# Fitting a minibinder to a Lin1244/Lin1753-like domain

How do you grip a surface where tyrosine rings and a leucine lie among acids, bases and amides? Burying nonpolar groups is favorable, but covering a polar group costs it water, and a charge that attracts one neighbor may repel another. This is the problem posed by the Lin1244/Lin1753-like N-terminal domain-containing protein from an uncultured Merdimonas species.

Target sequence: MARPQCDGLSYFPFDVDFFSDRKIKIIRGSEYGTDAIIIYIYLLCEIYKGKGYYIAYDDDLVCCASADTGVPEGKTRQIVQLLASKSLFDNTRFSADNLLTAASIQTRYQEAKKSTK

Starting binder, a helical protein of 93 residues: SREEELFEKLLEKIKEAVEELKEENEEDEELREKLEEFSEEADREFREGFKEGASAEELSDILNELFVEYELPLEFVNEFIRIFRKYEAELNQ

None of these binders has been made or assayed; all structures and binding effects are computed. Every mutation is in the binder, and each design is built on and compared with the template, the best design so far.

## The faces of helices 3 and 4

How does changing arginine 82 to aspartate affect binding? The design is predicted to bind more tightly and becomes the template. On binder helix 4, Arg82 pairs with the target's Asp97 but sits near the target's Arg93, a like charge. Aspartate reverses this, pairing with Arg93 while lying near Asp97. The binder's Asn78 also gains a hydrogen bond to Arg93, which may tip the balance.

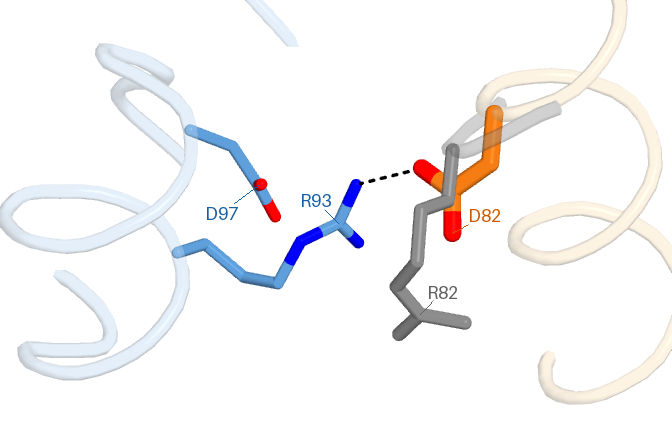
Arginine 82 to aspartate beside target Arg93 and Asp97, with the old side chain gray, the new one orange and target residues blue. In every panel, a dashed line is a polar contact in that particular model; the description keeps to bonds found in a majority of the models.

Would asparagine 64 to aspartate, glutamate 69 to aspartate and isoleucine 81 to leucine strengthen the grip? No, the predicted grip is far weaker, and no reliable complex emerges. In the template, binder Asn64 rests against target Tyr53 and binder Ile81 against target Tyr54, while position 69 has no lasting contact. New charge or altered shape beside those rings could be costly, but the mutations cannot be separated.

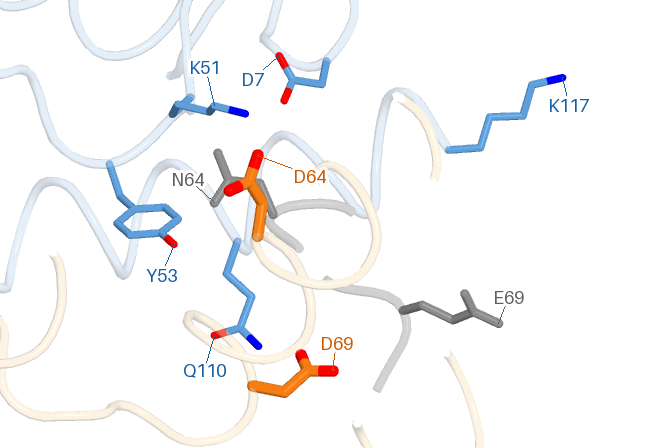
Asparagine 64 and glutamate 69 each changed to aspartate, with target Asp7, Lys51, Tyr53, Gln110 and Lys117.

Should we expect a boost from leucine 31 to isoleucine, valine 77 to proline and aspartate 82 to arginine? No, expect a steep decline, with no dependable placement on the target. Binder position 31 lies outside the interface, Val77 normally touches target Tyr53, and arginine at 82 merely restores the starting residue. Proline is a plausible culprit because it lacks the backbone NH that a helix uses for hydrogen bonding.

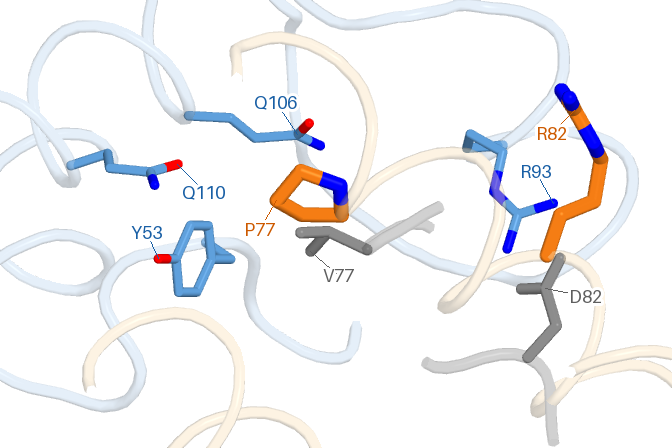
Aspartate 82 to arginine and valine 77 to proline, with target Tyr53, Arg93, Gln106 and Gln110.

## Around the target's Tyr53 and Arg93

Would you expect asparagine 64 to serine, valine 77 to serine and asparagine 78 to phenylalanine to help the binder engage? Yes, they should help greatly, and this design becomes the template. Where the old residues at 64 and 77 only leaned on target Tyr53, both serines hydrogen-bond to it. Position 78 trades hydrogen bonds to target Arg93 and Gln106 for a ring nestled among the target's Tyr53, Tyr54, Arg93, Leu99 and Thr101.

The binder loses contacts elsewhere, including Phe67 with target Tyr53. Nonpolar burial combined with well-placed hydroxyls probably outweighs these losses, though no single mutation can claim the gain.

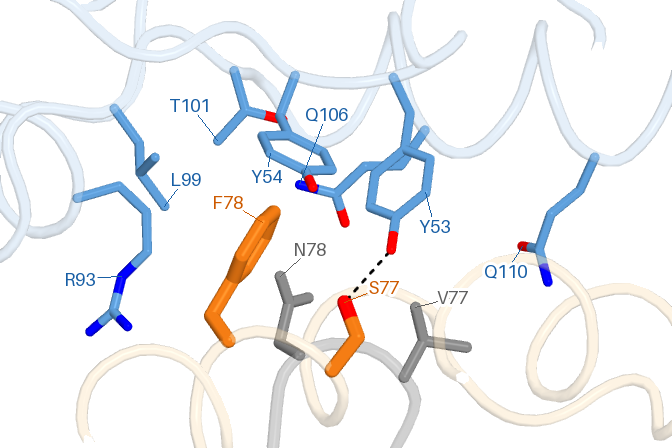
Asparagine 78 to phenylalanine and valine 77 to serine, with target Tyr53, Tyr54, Arg93, Leu99 and Thr101.

How does binding change if we now return aspartate 82 to arginine? It is predicted to tighten, and arginine is carried forward. In the template containing Phe78, the binder's Asp82 no longer pairs with target Arg93, yet still faces the like charge of target Asp97. Arginine lies against Asp97 and forms a salt bridge with it, despite the nearby Arg93. Binder Ile81 and Arg85 also settle against target Tyr54 and Leu99, respectively. The preferred charge apparently depends on the neighbors.

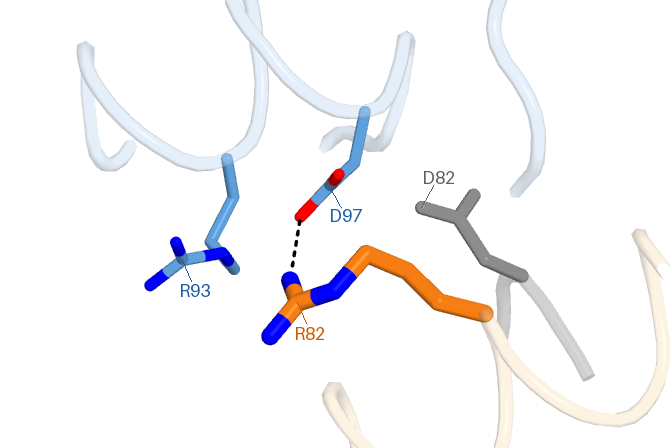
Aspartate 82 to arginine, with target Arg93 and Asp97.

Would leucine 74 to isoleucine strengthen the hold? No, it weakens the modelled hold greatly. Near the start of helix 4, leucine fits against target Tyr53, Gln106 and Gln110. Isoleucine keeps these partners and adds Tyr109, but hydrogen bonds disappear between binder Ser64 and target Tyr53, and between the binder's Leu72 backbone and target Gln110. Branching closer to the backbone may nudge the surfaces out of alignment.

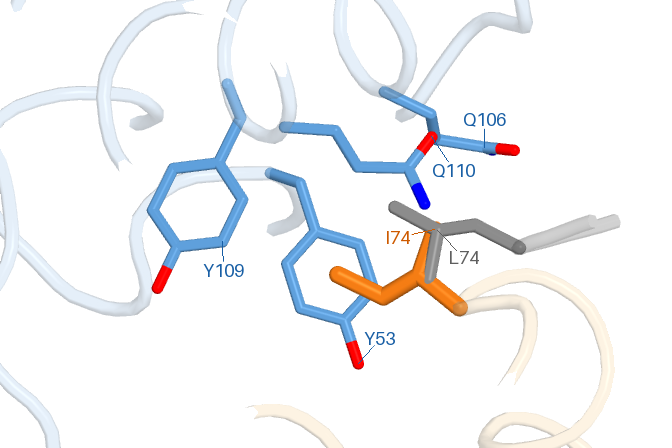
Leucine 74 to isoleucine, with target Tyr53, Gln106, Tyr109 and Gln110.

Is a boost likely from aspartate 61 to glutamate, serine 64 to glutamate and phenylalanine 78 to tyrosine? No, expect a large decline. Binder position 61 loses its salt bridge to target Lys51. Glu64 takes up that pairing and hydrogen-bonds to target Tyr54, but abandons Tyr53. The binder's Tyr78 hydrogen-bonds to target Thr101 and Gln106 while leaving Tyr54. The new polar contacts seem a poor exchange for the old fit.

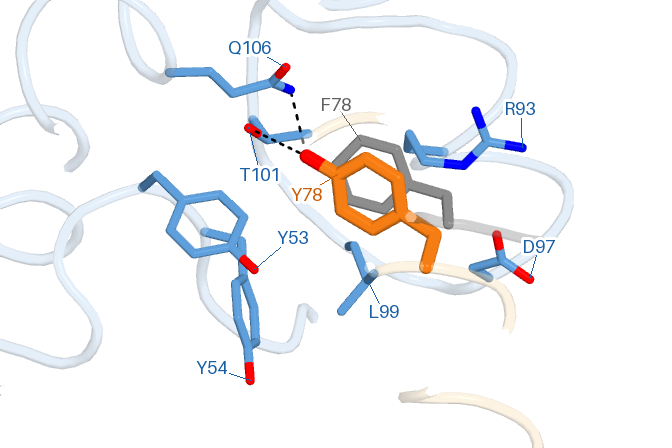
Phenylalanine 78 to tyrosine, with target Tyr53, Tyr54, Thr101 and Gln106.

Would you expect leucine 72 to isoleucine, leucine 74 to lysine and arginine 82 to methionine to aid engagement? No, they should hinder it severely, and the binder finds no convincing position. Lysine puts a charge where leucine packed against target Tyr53, and methionine cannot form a salt bridge with target Asp97. Isoleucine might also disturb the binder loop whose backbone bonds to target Gln110.

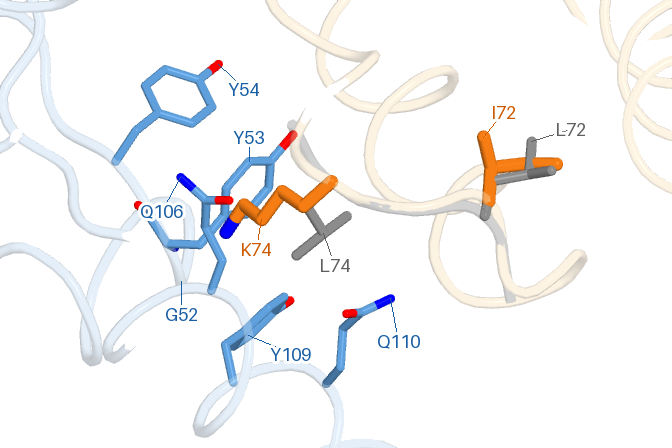
Leucine 74 to lysine and leucine 72 to isoleucine, overlaid on the template's pose, with target Tyr53, Gln106, Tyr109 and Gln110.

## Helix 2 and the rim of the interface

How does the aspartate 43 to glutamate design compare? It is predicted to bind about as the template does, so the template stays. This helix 2 position keeps its charge and makes no persistent target contact with either side chain.

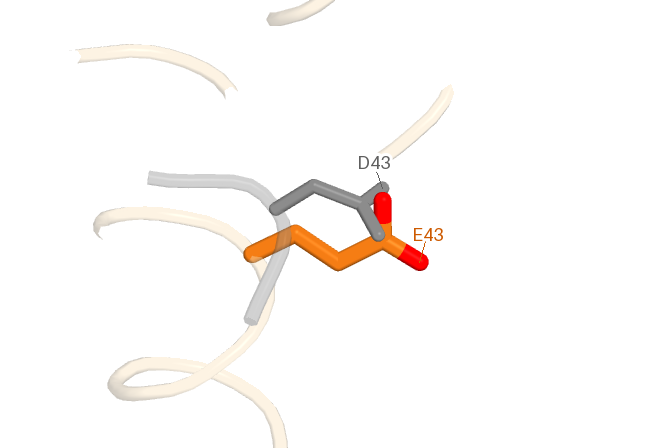
Aspartate 43 to glutamate, with no target residue near enough to draw.

Would aspartate 43 to glutamate, joined by phenylalanine 46 to leucine and glutamate 65 to glutamine, strengthen the grip? Yes, predicted binding strengthens, and all three enter the template. On helix 3, position 65 exchanges a salt bridge with target Arg3 for packing against target Asp7 and a hydrogen bond to target Tyr109. A neutral amide plausibly suits that acidic neighbor better. Binder positions 43 and 46 stay clear of the target, but Glu48 gains contact with target Met1, so an indirect contribution from helix 2 remains possible.

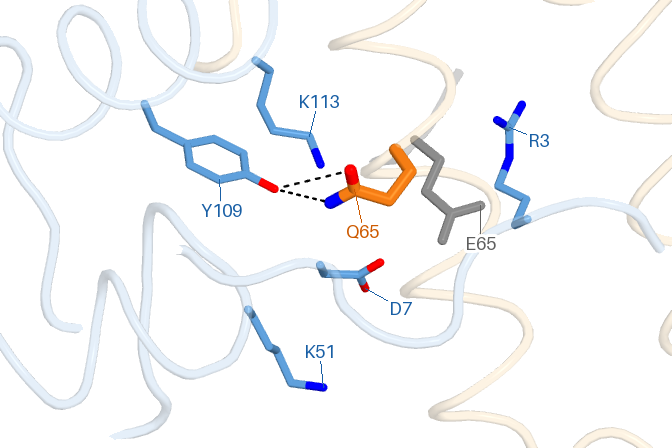
Glutamate 65 to glutamine, with target Arg3, Asp7 and Tyr109.

## Position 78 and the surrounding contacts

Should we expect phenylalanine 78 to lysine to boost binding? No, expect a sharp fall, with no trustworthy bound arrangement. A flexible, positive chain replaces the ring between the target's tyrosines and Leu99. It probably fills the space poorly and is repelled by target Arg93.

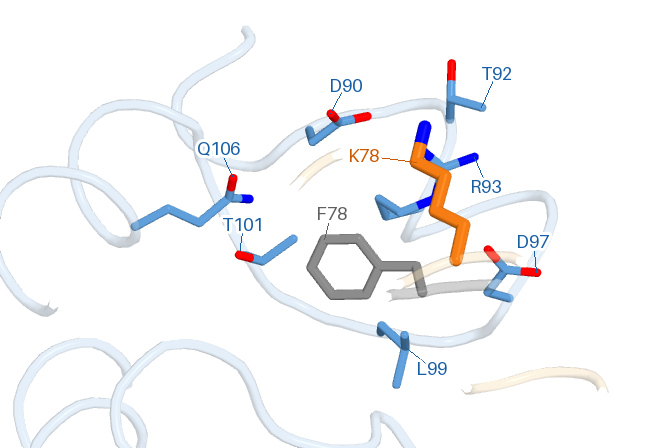
Phenylalanine 78 to lysine, overlaid on the template's pose, with target Asp90, Arg93, Asp97, Leu99 and Thr101.

Would you expect glutamate 45 to serine, glutamate 52 to leucine and phenylalanine 78 to tyrosine to help? No, they should hinder engagement. Binder positions 45 and 52 lose their glancing contacts with target Arg3 and Met1. Tyrosine keeps the ring's partners and adds hydrogen bonds to target Thr101 and Gln106, yet binder Glu48 releases target Met1 and binder Ser64 loses its bond to target Tyr53. Tyrosine's own share of the decline is uncertain.

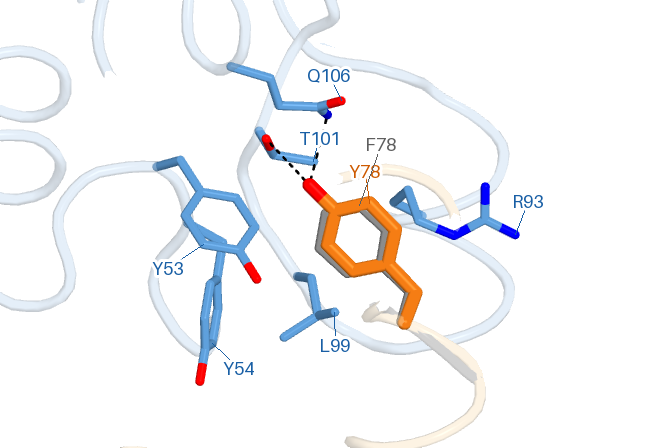
Phenylalanine 78 to tyrosine, with target Tyr53, Tyr54, Leu99, Thr101 and Gln106.

How does the aspartate 61 to glycine design bind? It is predicted to bind more weakly. Glycine relieves a like-charge encounter with target Asp7, which it only grazes, but forfeits the salt bridge to target Lys51. That loss, perhaps with a more flexible helix 3, appears to matter more.

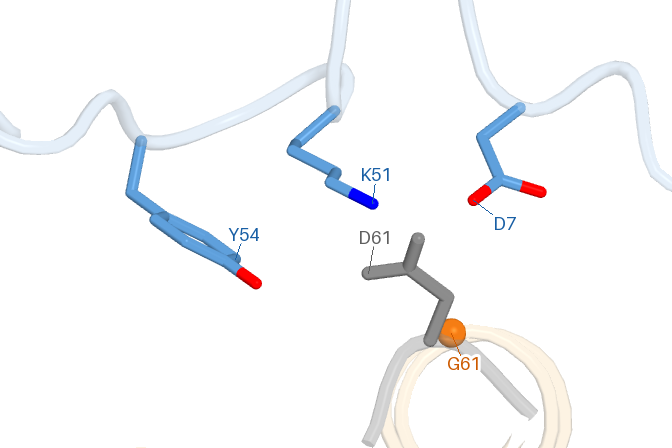
Aspartate 61 to glycine, with target Asp7, Lys51 and Tyr54.

Would phenylalanine 78 to glutamine strengthen the grip? No, the computed grip weakens drastically, leaving no credible complex. Glutamine is uncharged, so repulsion cannot be the explanation here. This template seems to depend on a broad ring against target Tyr53, Tyr54 and Leu99.

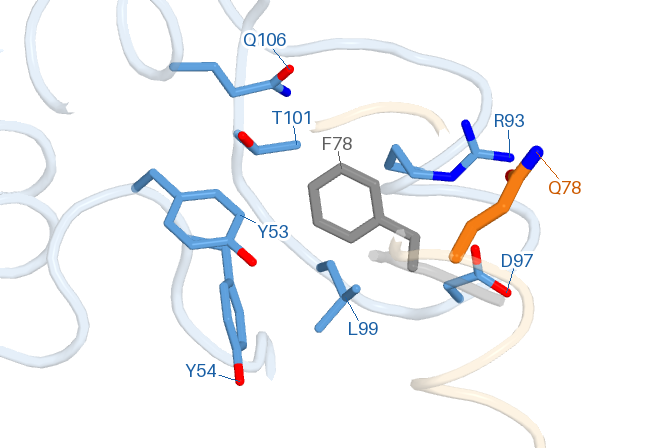
Phenylalanine 78 to glutamine, overlaid on the template's pose, with target Tyr53, Tyr54, Arg93 and Leu99.

Should we expect a boost from glutamate 52 to leucine, leucine 66 to lysine and leucine 72 to tryptophan? No, expect a decline. Binder position 72 retains its backbone bond to target Gln110, and position 66 remains off the interface. As in the earlier design containing Leu52, binder positions 48 and 52 lose target Met1, and Ser64 loses its hydrogen bond to target Tyr53. That casts suspicion on the shared mutation without isolating it.

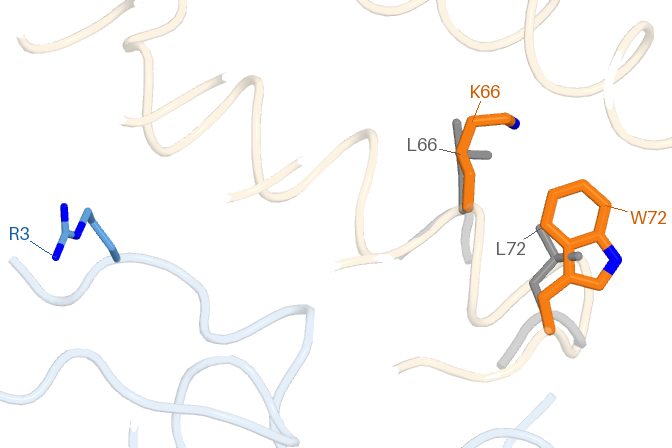
Leucine 72 to tryptophan and leucine 66 to lysine, with target Arg3.

Would you expect leucine 74 to threonine, serine 77 to threonine and arginine 85 to methionine to improve engagement? No, they should hinder it badly, and no reliable docking results. Both threonines branch near the backbone, where the binder's Leu74 and Ser77 meet target Tyr53, and may spoil that fit. Methionine also removes the group with which binder Arg85 bonds to the backbone of target Asp97.

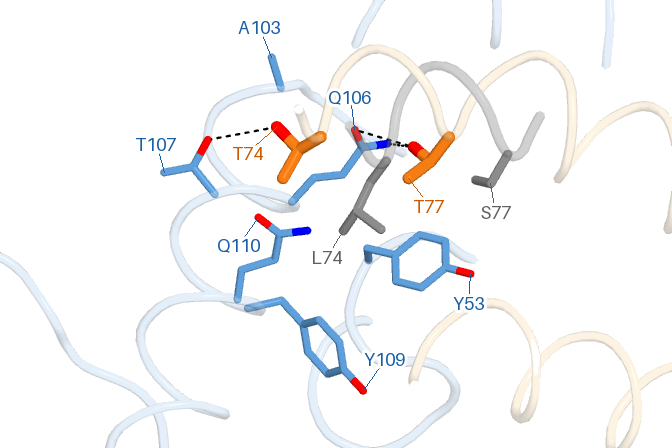
Leucine 74 and serine 77 each changed to threonine, with target Tyr53, Gln106, Tyr109 and Gln110.

How does binding fare with aspartate 61 to asparagine, glutamate 75 to proline and phenylalanine 78 to isoleucine? It is predicted to be far weaker, with no well-defined complex. The mutations remove the acids that pair with target Lys51 and Arg93, along with the ring at 78. The separate costs cannot be untangled.

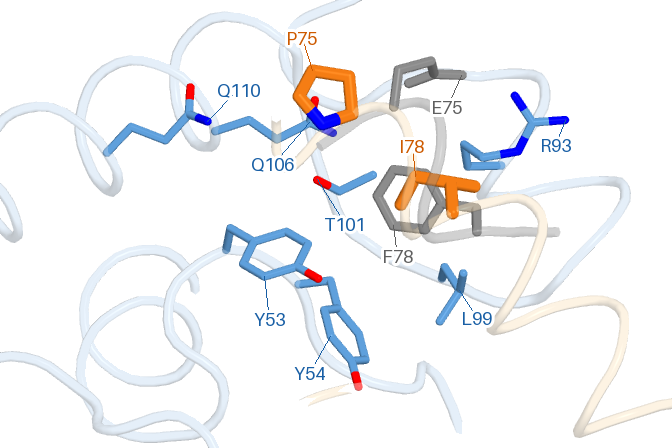
Phenylalanine 78 to isoleucine and glutamate 75 to proline, with target Tyr53, Tyr54, Arg93 and Leu99.

## The interface as a whole

The best design differs from the start by Glu43, Leu46, Ser64, Gln65, Ser77 and Phe78, with Arg82 restored. It is predicted to bind far better than the starting binder, through a confidently modelled interface.

Its sequence: SREEELFEKLLEKIKEAVEELKEENEEDEELREKLEEFSEEAERELREGFKEGASAEELSDILSQLFVEYELPLEFSFEFIRIFRKYEAELNQ

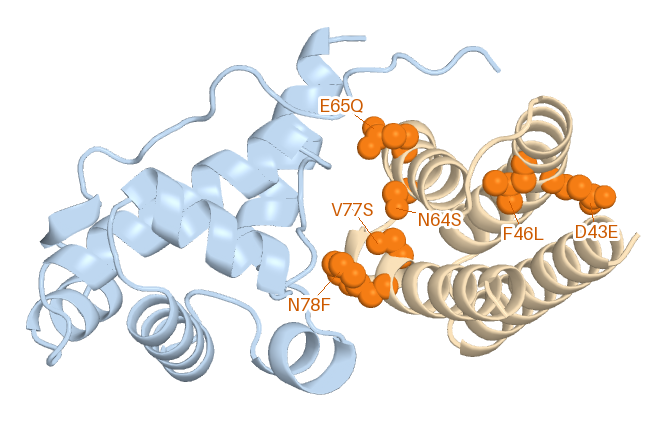
The whole final complex, with the target pale blue, the binder pale orange and side chains that differ from the start as orange spheres.

So what does this target want? The predictions favor a nonpolar center, with binder Phe78 among the target's Tyr53, Tyr54 and Leu99, Leu74 against target Tyr53, and Ile81 against target Tyr54. They favor small hydroxyl side chains at binder positions 64 and 77 to hydrogen-bond with Tyr53, and a neutral amide at 65 facing target Asp7 and Tyr109, although these arrived alongside other mutations.

Around that center, the favored binder has acids at 57 and 61 for target Lys51, an acid at 75 for target Arg93, and arginines at 82 and 85 for target Asp97, with the charge at 82 depending on its neighbors. The predictions argue against lysine or glutamine at 78, isoleucine at 74 and glycine at 61, and less directly against proline in helix 4. They also discourage adding contacts at the expense of the existing hydrogen bonds to the target's Tyr53 and Gln110.